Client: The target is Cupin 2 conserved barrel domain-containing protein, from Alphaproteobacteria: MDRQTFEAELKRDGYEVATNTTPGVKVNPEHSHPFDVRAMVVQGAITITSGSETVTYKQGDTWDLARGCLHSESYGPEGAVVLFGRKM

The starting antibody Fv, numbered sequentially along each chain, is: VH: EVKLVESGGGLVQPGGSLRLACATSGFTFSDYDMSWVRQPPGKALEWLGFIRSEKYGETTEYSASVKGRFTISRDNSQSSLYLQMNTLRAEDSATYYCARHAKGGGGILQYWGQGTLVTVSA VL: DIVMTQSPSSLAVSAGEKVTMNCKSSQSVQLGIYIFNYLAWYQQKPGQSPKLLIYWASRRASGVPDRFTGSGSGTDFALTISSVQAEDLAVYYCKQSLRPHTFGGGTKLEIK

The two are predicted to dock like this:
């Protein structure tokens, strides 16, 4: 899915839109947040672990996280730019 | 209406043990993380630890000040939270509060009980 | 552990005045990628249990008057009361909720 289409869908569906840039290797330990998230990798890759599932998302890939979902994230040397929406 | 009521406080000698309870009502207890927080008379609030909801395995985390001496547990069938306090010291004298986290994480203590007083004195 | 430092430790103002109190963390209270501060403010009136005032650094809890405003990000946070009322007499605590959770030492607000 291209970025412009995804961003338009986020705005249409009432999400607050922003981007995150992580420039290189990083590990974010297990956490949760009290809002729903929809996100897309714009550049690079991110690996997300939730429960027993571990998935690596690459440019153009999207995912959803429900509020309260425990998850962790990790990044390789190229990091990632992630476009995301938060919905309260 | 969300309600939390602590009980089990009282006077105890140094080295003793005490078990606090937090009876809850007005929400589905098993869905929520729960914390214990204490406040010595005239002093600041101190977070002691929490226990996760049933969905996340009811795992616990503790502050360094109480780790190894205090144990948090829950009984989801009775909608109750517990704090087992062992090897009590004078500095453990405080009002003890239970608190329900907001759903969805973030560690926000949304609802608090009235507190129960623990006094550790010879 | 993340140390939360509040300033001032106490202050006294006249009703109607604006007050700002500060909370500084020893390291960032952001975690993850969705721009989220694990910071809340609690109000404790004399003889009462604490009450949630502000969450996520800047969102007011239900029933909290709009004169209360939370601001800041990362390590530096502030609570502002735009026009202090007599019922605002309390100790105000900031708290971070990365593990382990920690409170600041509190700011006591008195009304002259």
């Amino acid at each position: 899915m291209d970025r412009q289409t995804f961003e338009a869908e986020l705005k249409r569906d009432g999400y607050e839109v922003a981007t995150n840039t992580t420039p290189g290797v990083k590990v974010n330990p297990e956490h949760s947040h009290p809002f729903d998230v929809r996100a897309m990798v714009v550049q690079g890759a991110i690996t997300i672990t939730s429960g027993s599932e571990t998935v690596t998302y690459k440019q153009g890939d999207t995912w959803d996280l429900a509020r309260g979902c425990l998850h962790s994230e990790s990044y390789g040397p190229e990091g990632a730019v992630v476009l995301f929406g938060r919905k309260m | 209406e969300v309600k939390l009521v602590e009980s089990g406080g009282g006077l105890v000698q140094p080295g003793g043990s005490l078990r606090l309870a937090c009876a809850t009502s007005g929400f589905t207890f098993s869905d929520y993380d729960m914390s214990w927080v204490r406040q010595p008379p005239g002093k600041a609030l101190e977070w002691l630890g929490f226990i996760r909801s049933e969905k996340y395995g009811e795992t616990t985390e503790y502050s360094a000040s109480v780790k190894g001496r205090f144990t948090i547990s829950r009984d989801n069938s009775q909608s109750s939270l517990y704090l087992q306090m062992n090897t009590l010291r004078a500095e453990d004298s405080a009002t003890y509060y239970c608190a329900r986290h907001a759903k969805g994480g973030g560690g926000i203590l949304q609802y608090w009980g009235q507190g129960t007083l623990v006094t550790v004195s010879a | 552990d993340i140390v939360m430092t509040q300033s001032p430790s106490s202050l006294a103002v006249s009703a109607g005045e604006k007050v700002t109190m500060n909370c500084k963390s020893s390291q960032s209270v952001q975690l993850g990628i969705y721009i989220f501060n694990y910071l809340a403010w609690y109000q404790q009136k004399p003889g009462q249990s604490p009450k949630l005032l502000i969450y996520w650094a800047s969102r007011r809890a239900s029933g909290v008057p709009d004169r209360f405003t939370g601001s800041g990000s990362g390590t530096d946070f502030a609570l502002t009361i735009s026009s202090v009322q007599a019922e605002d007499l309390a100790v105000y605590y900031c708290k971070q909720s990365l593990r382990p959770h920690t409170f600041g030492g509190g700011t006591k607000l008195e009304i002259k």

Consultant: All structures and outcomes here are computed predictions, judged at the binding interface rather than measured.

Client: What happens with heavy-chain G105I and light-chain Y38E?

Consultant: Gly105 in CDR-H3 grazes target Ser32, Pro34 and Gly68, while Tyr38 in CDR-L1 hydrogen-bonds to the target's Ser32 backbone. The modelled interaction gets weaker, with no reliable placement. Isoleucine may crowd the loop, or the shorter glutamate may miss that bond.

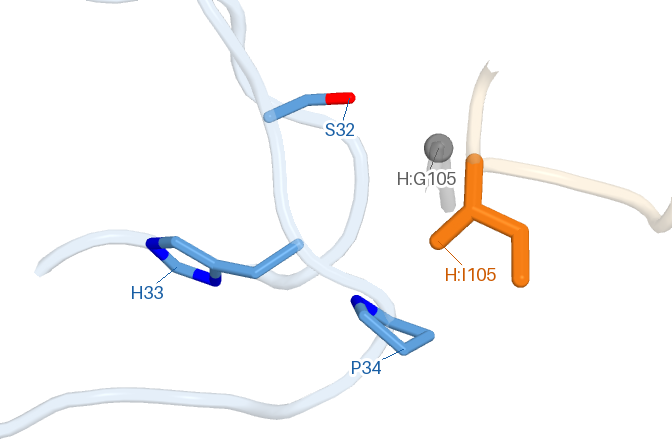
Heavy-chain G105I is shown by target Ser32, His33 and Pro34, with the old side chain gray, the new orange and target residues blue. In every panel, a dashed line is a polar contact in that particular model; only those that persist from model to model count as bonds in the text.

Client: What about light-chain S97G?

Consultant: Ser97 in CDR-L3 has no consistent target contact. Predicted binding is about unchanged, so the parent stays. Glycine makes no steady contact either, suggesting the hydroxyl contributes little.

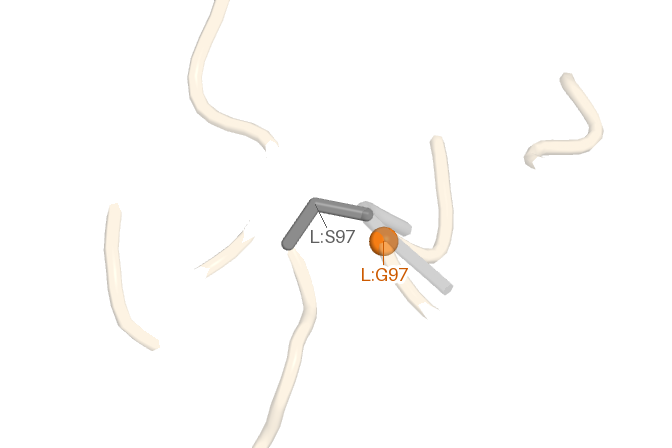
Light-chain S97G is shown, with no target residue near enough to draw.

Client: And light-chain Y34G with R59L?

Consultant: Tyr34 in CDR-L1 nestles against target His33, Phe35, Val37, Leu65 and Phe84, hydrogen-bonds to Trp63, and bonds to Arg86 through its backbone. Arg59 in CDR-L2 forms a salt bridge with target Glu16 but lies near the like-charged Arg86.

The pair is expected to hurt and is dropped. No dependable pose emerges. Removing a ring from such hydrophobic surroundings is a plausible cause, though the salt bridge goes too.

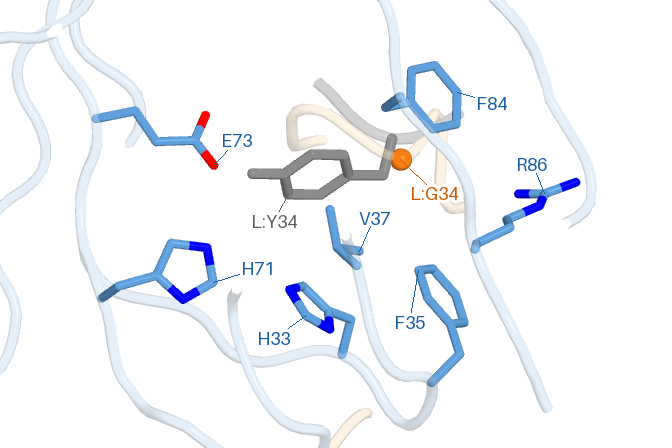
Light-chain Y34G is shown among target residues including His33, Phe35, Val37 and Phe84.

Client: How do light-chain G32L and I33V fare?

Consultant: In CDR-L1, Gly32 brushes target Asn28, His31 and Glu73. Ile33 rests against target Asn20, Tyr75 and Val82, with a backbone hydrogen bond to Asn20. This candidate is predicted to bind more weakly, and its position is uncertain. Leucine may suit those polar neighbours poorly, or valine may fill less space.

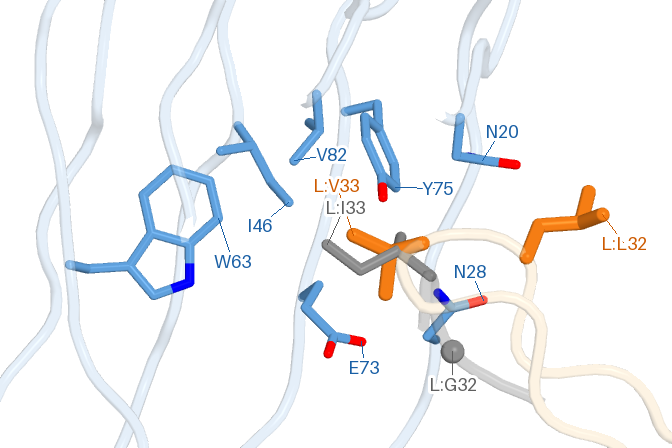
Light-chain G32L and I33V appear near target Asn20, Asn28, Glu73, Tyr75 and Val82.

Client: What about G32N and I33P at the same light-chain positions?

Consultant: The parent still has glycine's slight contacts and isoleucine's packing and backbone bond. The modelled interaction gets stronger, and this candidate becomes the parent.

Asn32 meets target Asn20 and Tyr75, hydrogen-bonds to Thr22, and bonds to Asn28 through its backbone. Pro33 lacks the bond to Asn20 but lies against target Asn20, Ile46, Glu73 and Val82. Light-chain Leu31 loses contact with target Pro29. Proline may brace the loop, though either substitution could be responsible.

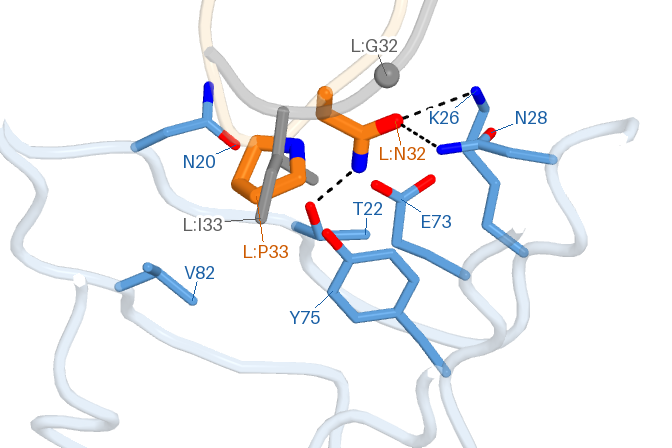
Light-chain G32N and I33P appear near target Asn20, Thr22, Asn28, Glu73 and Val82.

Client: What follows from heavy-chain G106N with light-chain P33R?

Consultant: Gly106 in CDR-H3 only skims target Ser32, while Pro33 has the contacts just described. The modelled interaction gets much weaker, without a settled pose. A long, charged arginine may fit badly beside target Ile46 and Val82, even with Glu73 nearby, or CDR-H3 may need glycine's flexibility.

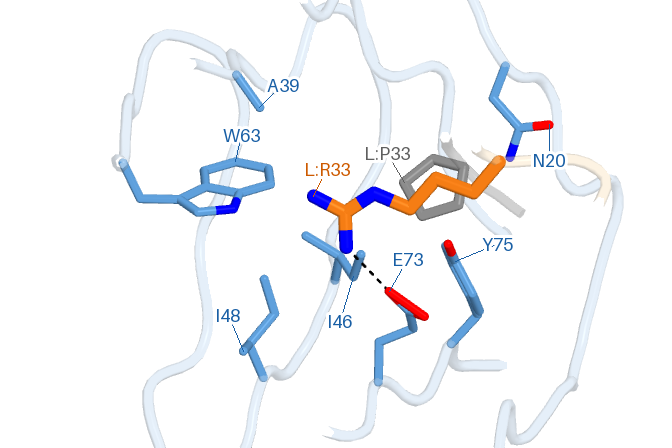
Light-chain P33R is shown near target residues including Asn20, Ile46, Trp63 and Glu73.

Client: And heavy-chain Y56W with light-chain N32K?

Consultant: Tyr56 in CDR-H2 hydrogen-bonds to the backbones of target Gly68 and Leu70 and leans on Leu70. Asn32 bonds to target Thr22 and Asn28 and touches Asn20 and Tyr75. The pair is expected to hurt greatly, and the parent stays. The placement is unreliable, but tryptophan lacks tyrosine's hydroxyl, and lysine may be too long for its site.

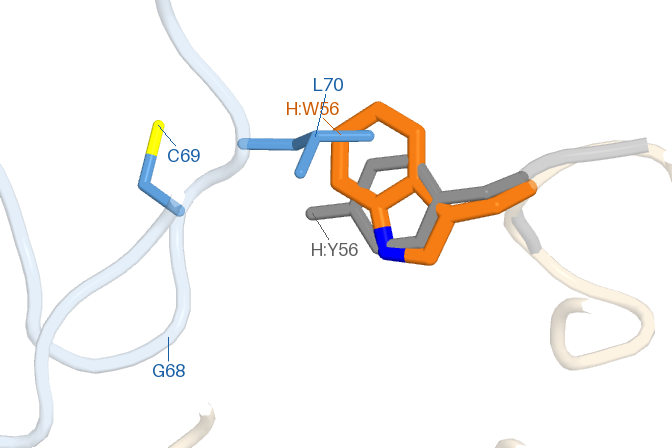
Heavy-chain Y56W, laid onto the parent's pose, is shown by target Gly68, Cys69 and Leu70.

Client: What do light-chain P33I and F36I do?

Consultant: Pro33 sits against target Asn20, Ile46, Glu73 and Val82, and Phe36 in CDR-L1 against target Pro34 and Phe35. The candidate is predicted to bind far more weakly and finds no clear pose. Isoleucine at 33 is accommodated in the starting design, which casts suspicion on losing Phe36's flat ring, although proline's rigidity may also matter.

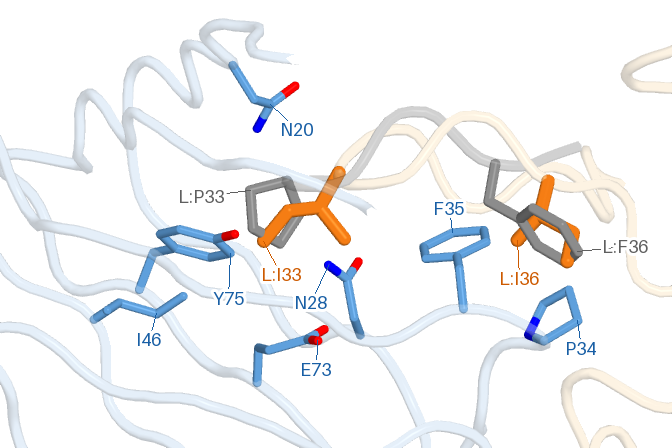
Light-chain P33I and F36I appear with target residues including Asn20, Pro34, Phe35 and Ile46.

Client: How about light-chain L39F and R99H?

Consultant: Leu39 in CDR-L1 has no steady target contact. Arg99 in CDR-L3 lies against target Glu30 and hydrogen-bonds to its backbone. The pair is expected to help, and both substitutions carry forward. Neither new residue consistently touches the target, so the contacts do not explain the gain.

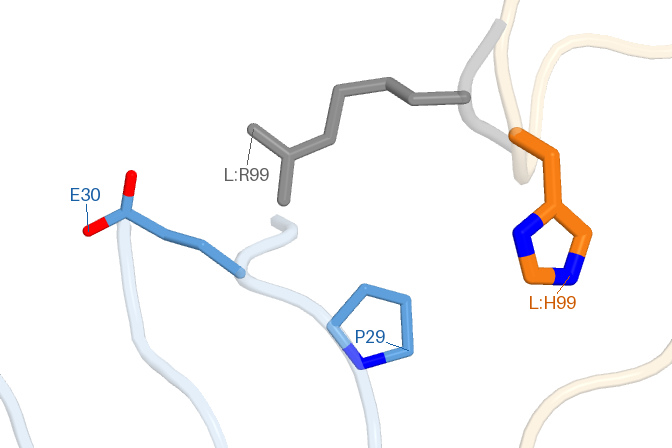
Light-chain R99H is shown near target Pro29 and Glu30.

Client: What if light-chain N32G restores the starting residue?

Consultant: In this parent, Asn32 touches target Asn20 and makes a backbone hydrogen bond to Asn28. The candidate is predicted to bind more tightly and becomes the parent.

Gly32 merely grazes target Asn28, His31 and Glu73. Light-chain Leu31 regains target Pro29, while light-chain Pro33 and Tyr38 lose contact with target Ile46 and His31, respectively. Glycine may let the loop turn more comfortably before proline. Asparagine's extra contacts appear dispensable here.

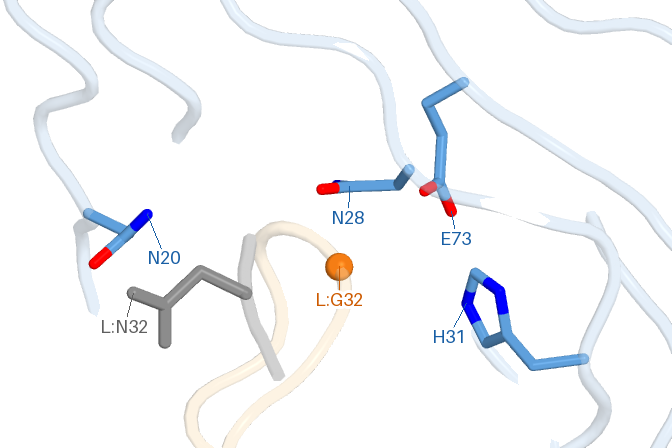
Light-chain N32G is shown near target Asn20, Asn28, His31 and Glu73.

Client: What about heavy-chain G104L with light-chain L31T?

Consultant: Gly104 in CDR-H3 shares a backbone-to-backbone hydrogen bond with target Gly68. Leu31 in CDR-L1 lies against target Asn28, Pro29 and His31. The modelled interaction gets far weaker. Leu104 touches target Pro34 and Arg67 but lacks the bond, and the smaller Thr31 only brushes target His31. Either loss could matter.

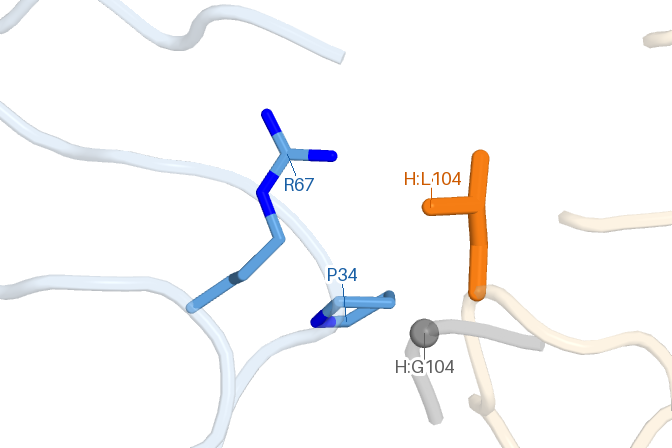
Heavy-chain G104L is shown by target Pro34 and Arg67, with the parent laid onto the new pose.

Client: And heavy-chain G104L with light-chain A61E?

Consultant: The parent's Gly104 bonds to target Gly68, while Ala61 in CDR-L2 has no lasting target contact. This pair is expected to hurt badly, and no trustworthy pose results. The shared leucine is the likelier cause, though the added charge could contribute.

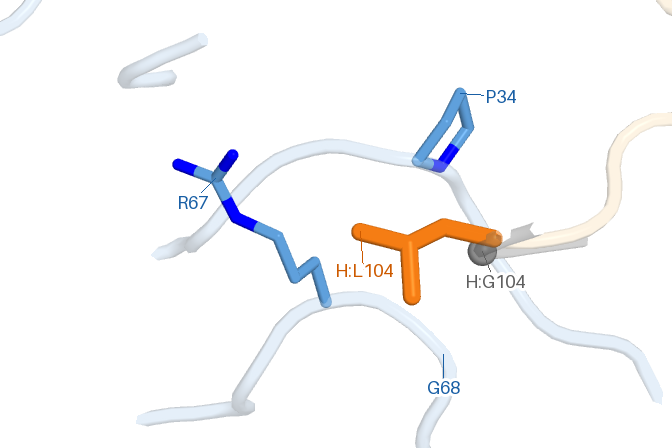
Heavy-chain G104L is shown near target Pro34, Arg67 and Gly68.

Client: What does heavy-chain G104L do alone?

Consultant: It replaces only the glycine bonded to target Gly68, and the candidate is predicted to bind much more weakly. Leucine reaches target Pro34 and Arg67, but the bond disappears. This substitution alone is enough for a large loss, probably because its bulk keeps the two backbones apart.

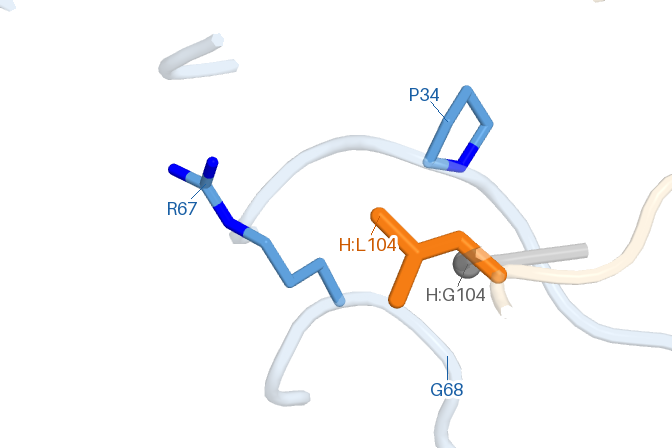
Heavy-chain G104L appears beside target Pro34, Arg67 and Gly68.

Client: And heavy-chain H101T together with G104L?

Consultant: His101 in CDR-H3 makes no regular target contact, and Gly104 supplies the bond to target Gly68. The modelled interaction gets weaker, so the parent stays. Thr101 has no steady contact, and Leu104 touches only target Pro34. The loss is milder than with leucine alone, for reasons the contacts leave unclear.

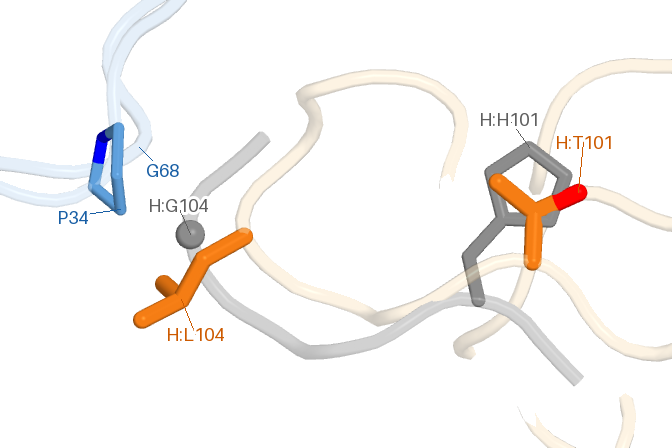
Heavy-chain H101T and G104L are shown with target Pro34 and Gly68.

Client: How do light-chain L31F and Y34R fare?

Consultant: Leu31 contacts target Asn28, Pro29 and His31, while Tyr34 fills the site around target Phe35, Val37, Leu65 and Phe84 and bonds to Trp63 and Arg86. The candidate is predicted to bind far more weakly, with no convincing placement. Arginine may bring charge into a hydrophobic site near target Arg86, and phenylalanine may be too bulky at 31.

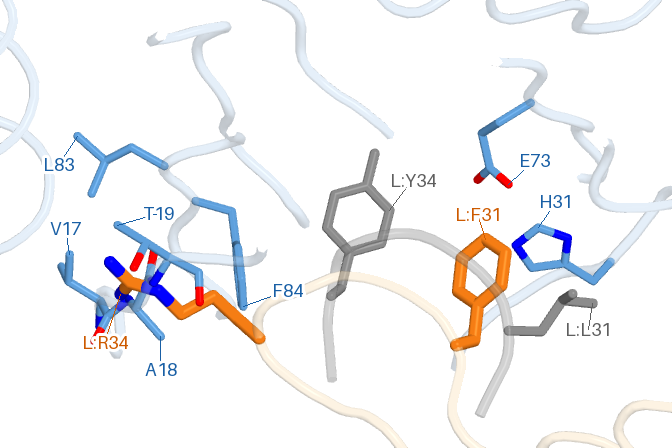
Light-chain L31F and Y34R, laid onto the parent's pose, appear with target residues including His31, Glu73 and Phe84.

Client: What about light-chain P33L and I35G?

Consultant: Pro33 touches target Glu73 and Val82. Ile35 in CDR-L1 rests on target Asn20 and Phe84, with a backbone hydrogen bond to Arg86. The pair is expected to hurt and is not kept.

Leu33 retains proline's contacts and adds packing and a backbone bond to target Asn20, while light-chain Arg59 gains contact with target Met88. Gly35, however, just skims target Arg86. Losing isoleucine's contacts probably outweighs the gains, though the loop may also loosen.

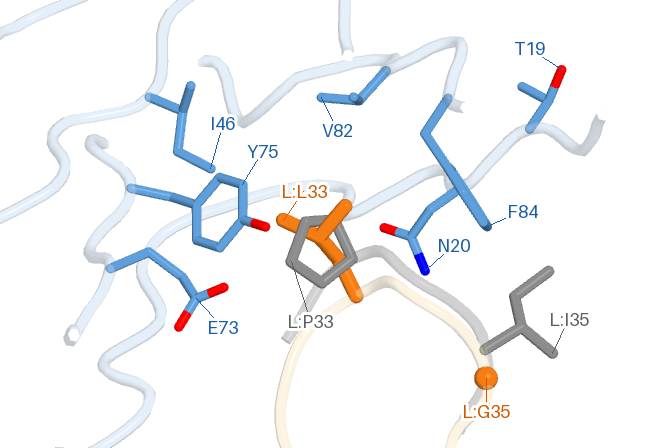
Light-chain P33L and I35G appear near target residues including Asn20, Glu73, Val82 and Phe84.

Client: Which design comes out best overall?

Consultant: It carries light-chain I33P, L39F and R99H, with Gly32 restored: VH: EVKLVESGGGLVQPGGSLRLACATSGFTFSDYDMSWVRQPPGKALEWLGFIRSEKYGETTEYSASVKGRFTISRDNSQSSLYLQMNTLRAEDSATYYCARHAKGGGGILQYWGQGTLVTVSA VL: DIVMTQSPSSLAVSAGEKVTMNCKSSQSVQLGPYIFNYFAWYQQKPGQSPKLLIYWASRRASGVPDRFTGSGSGTDFALTISSVQAEDLAVYYCKQSLHPHTFGGGTKLEIK

It is predicted to bind far more tightly than the start, with moderate confidence in the modelled interface.

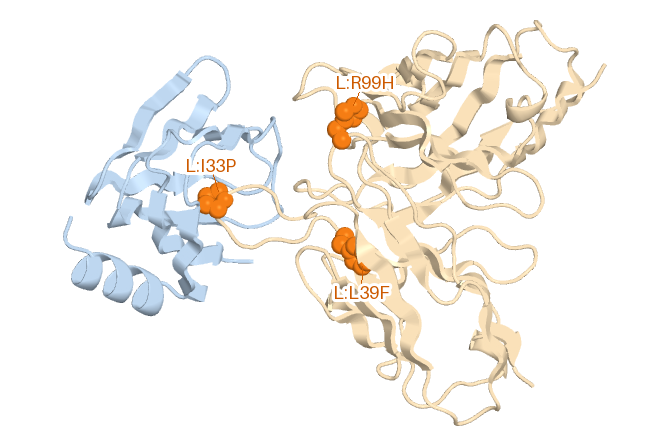
The final complex shows the target pale blue, the binder pale orange and side chains differing from the start as orange spheres.

Client: What does this target want from a binder?

Consultant: The predictions favor an interface led by light-chain CDR-L1. Tyr34 offers a ring to the target's hydrophobic site and a hydrogen bond to Trp63. Nonpolar Leu31, Ile35 and Phe36 cover target Pro29, Phe84 and Phe35, respectively. Glycine is preferred to asparagine at 32, followed by compact proline against target Glu73 and Val82.

Light-chain Trp56 adds a ring against target Pro34, and light-chain Tyr38 bonds to the target's Ser32 backbone. Heavy-chain Tyr56 and Gly104 both bond to the backbone of target Gly68.

The clearest thing to avoid is leucine's bulk at heavy-chain 104. Paired substitutions also caution, less directly, against arginine at light-chain 33 or 34, stripping side chains from light-chain 34 or 35, and enlarging the other CDR-H3 glycines. The predictions favor preserving close backbone approaches and hydrophobic fit over simply adding contacts.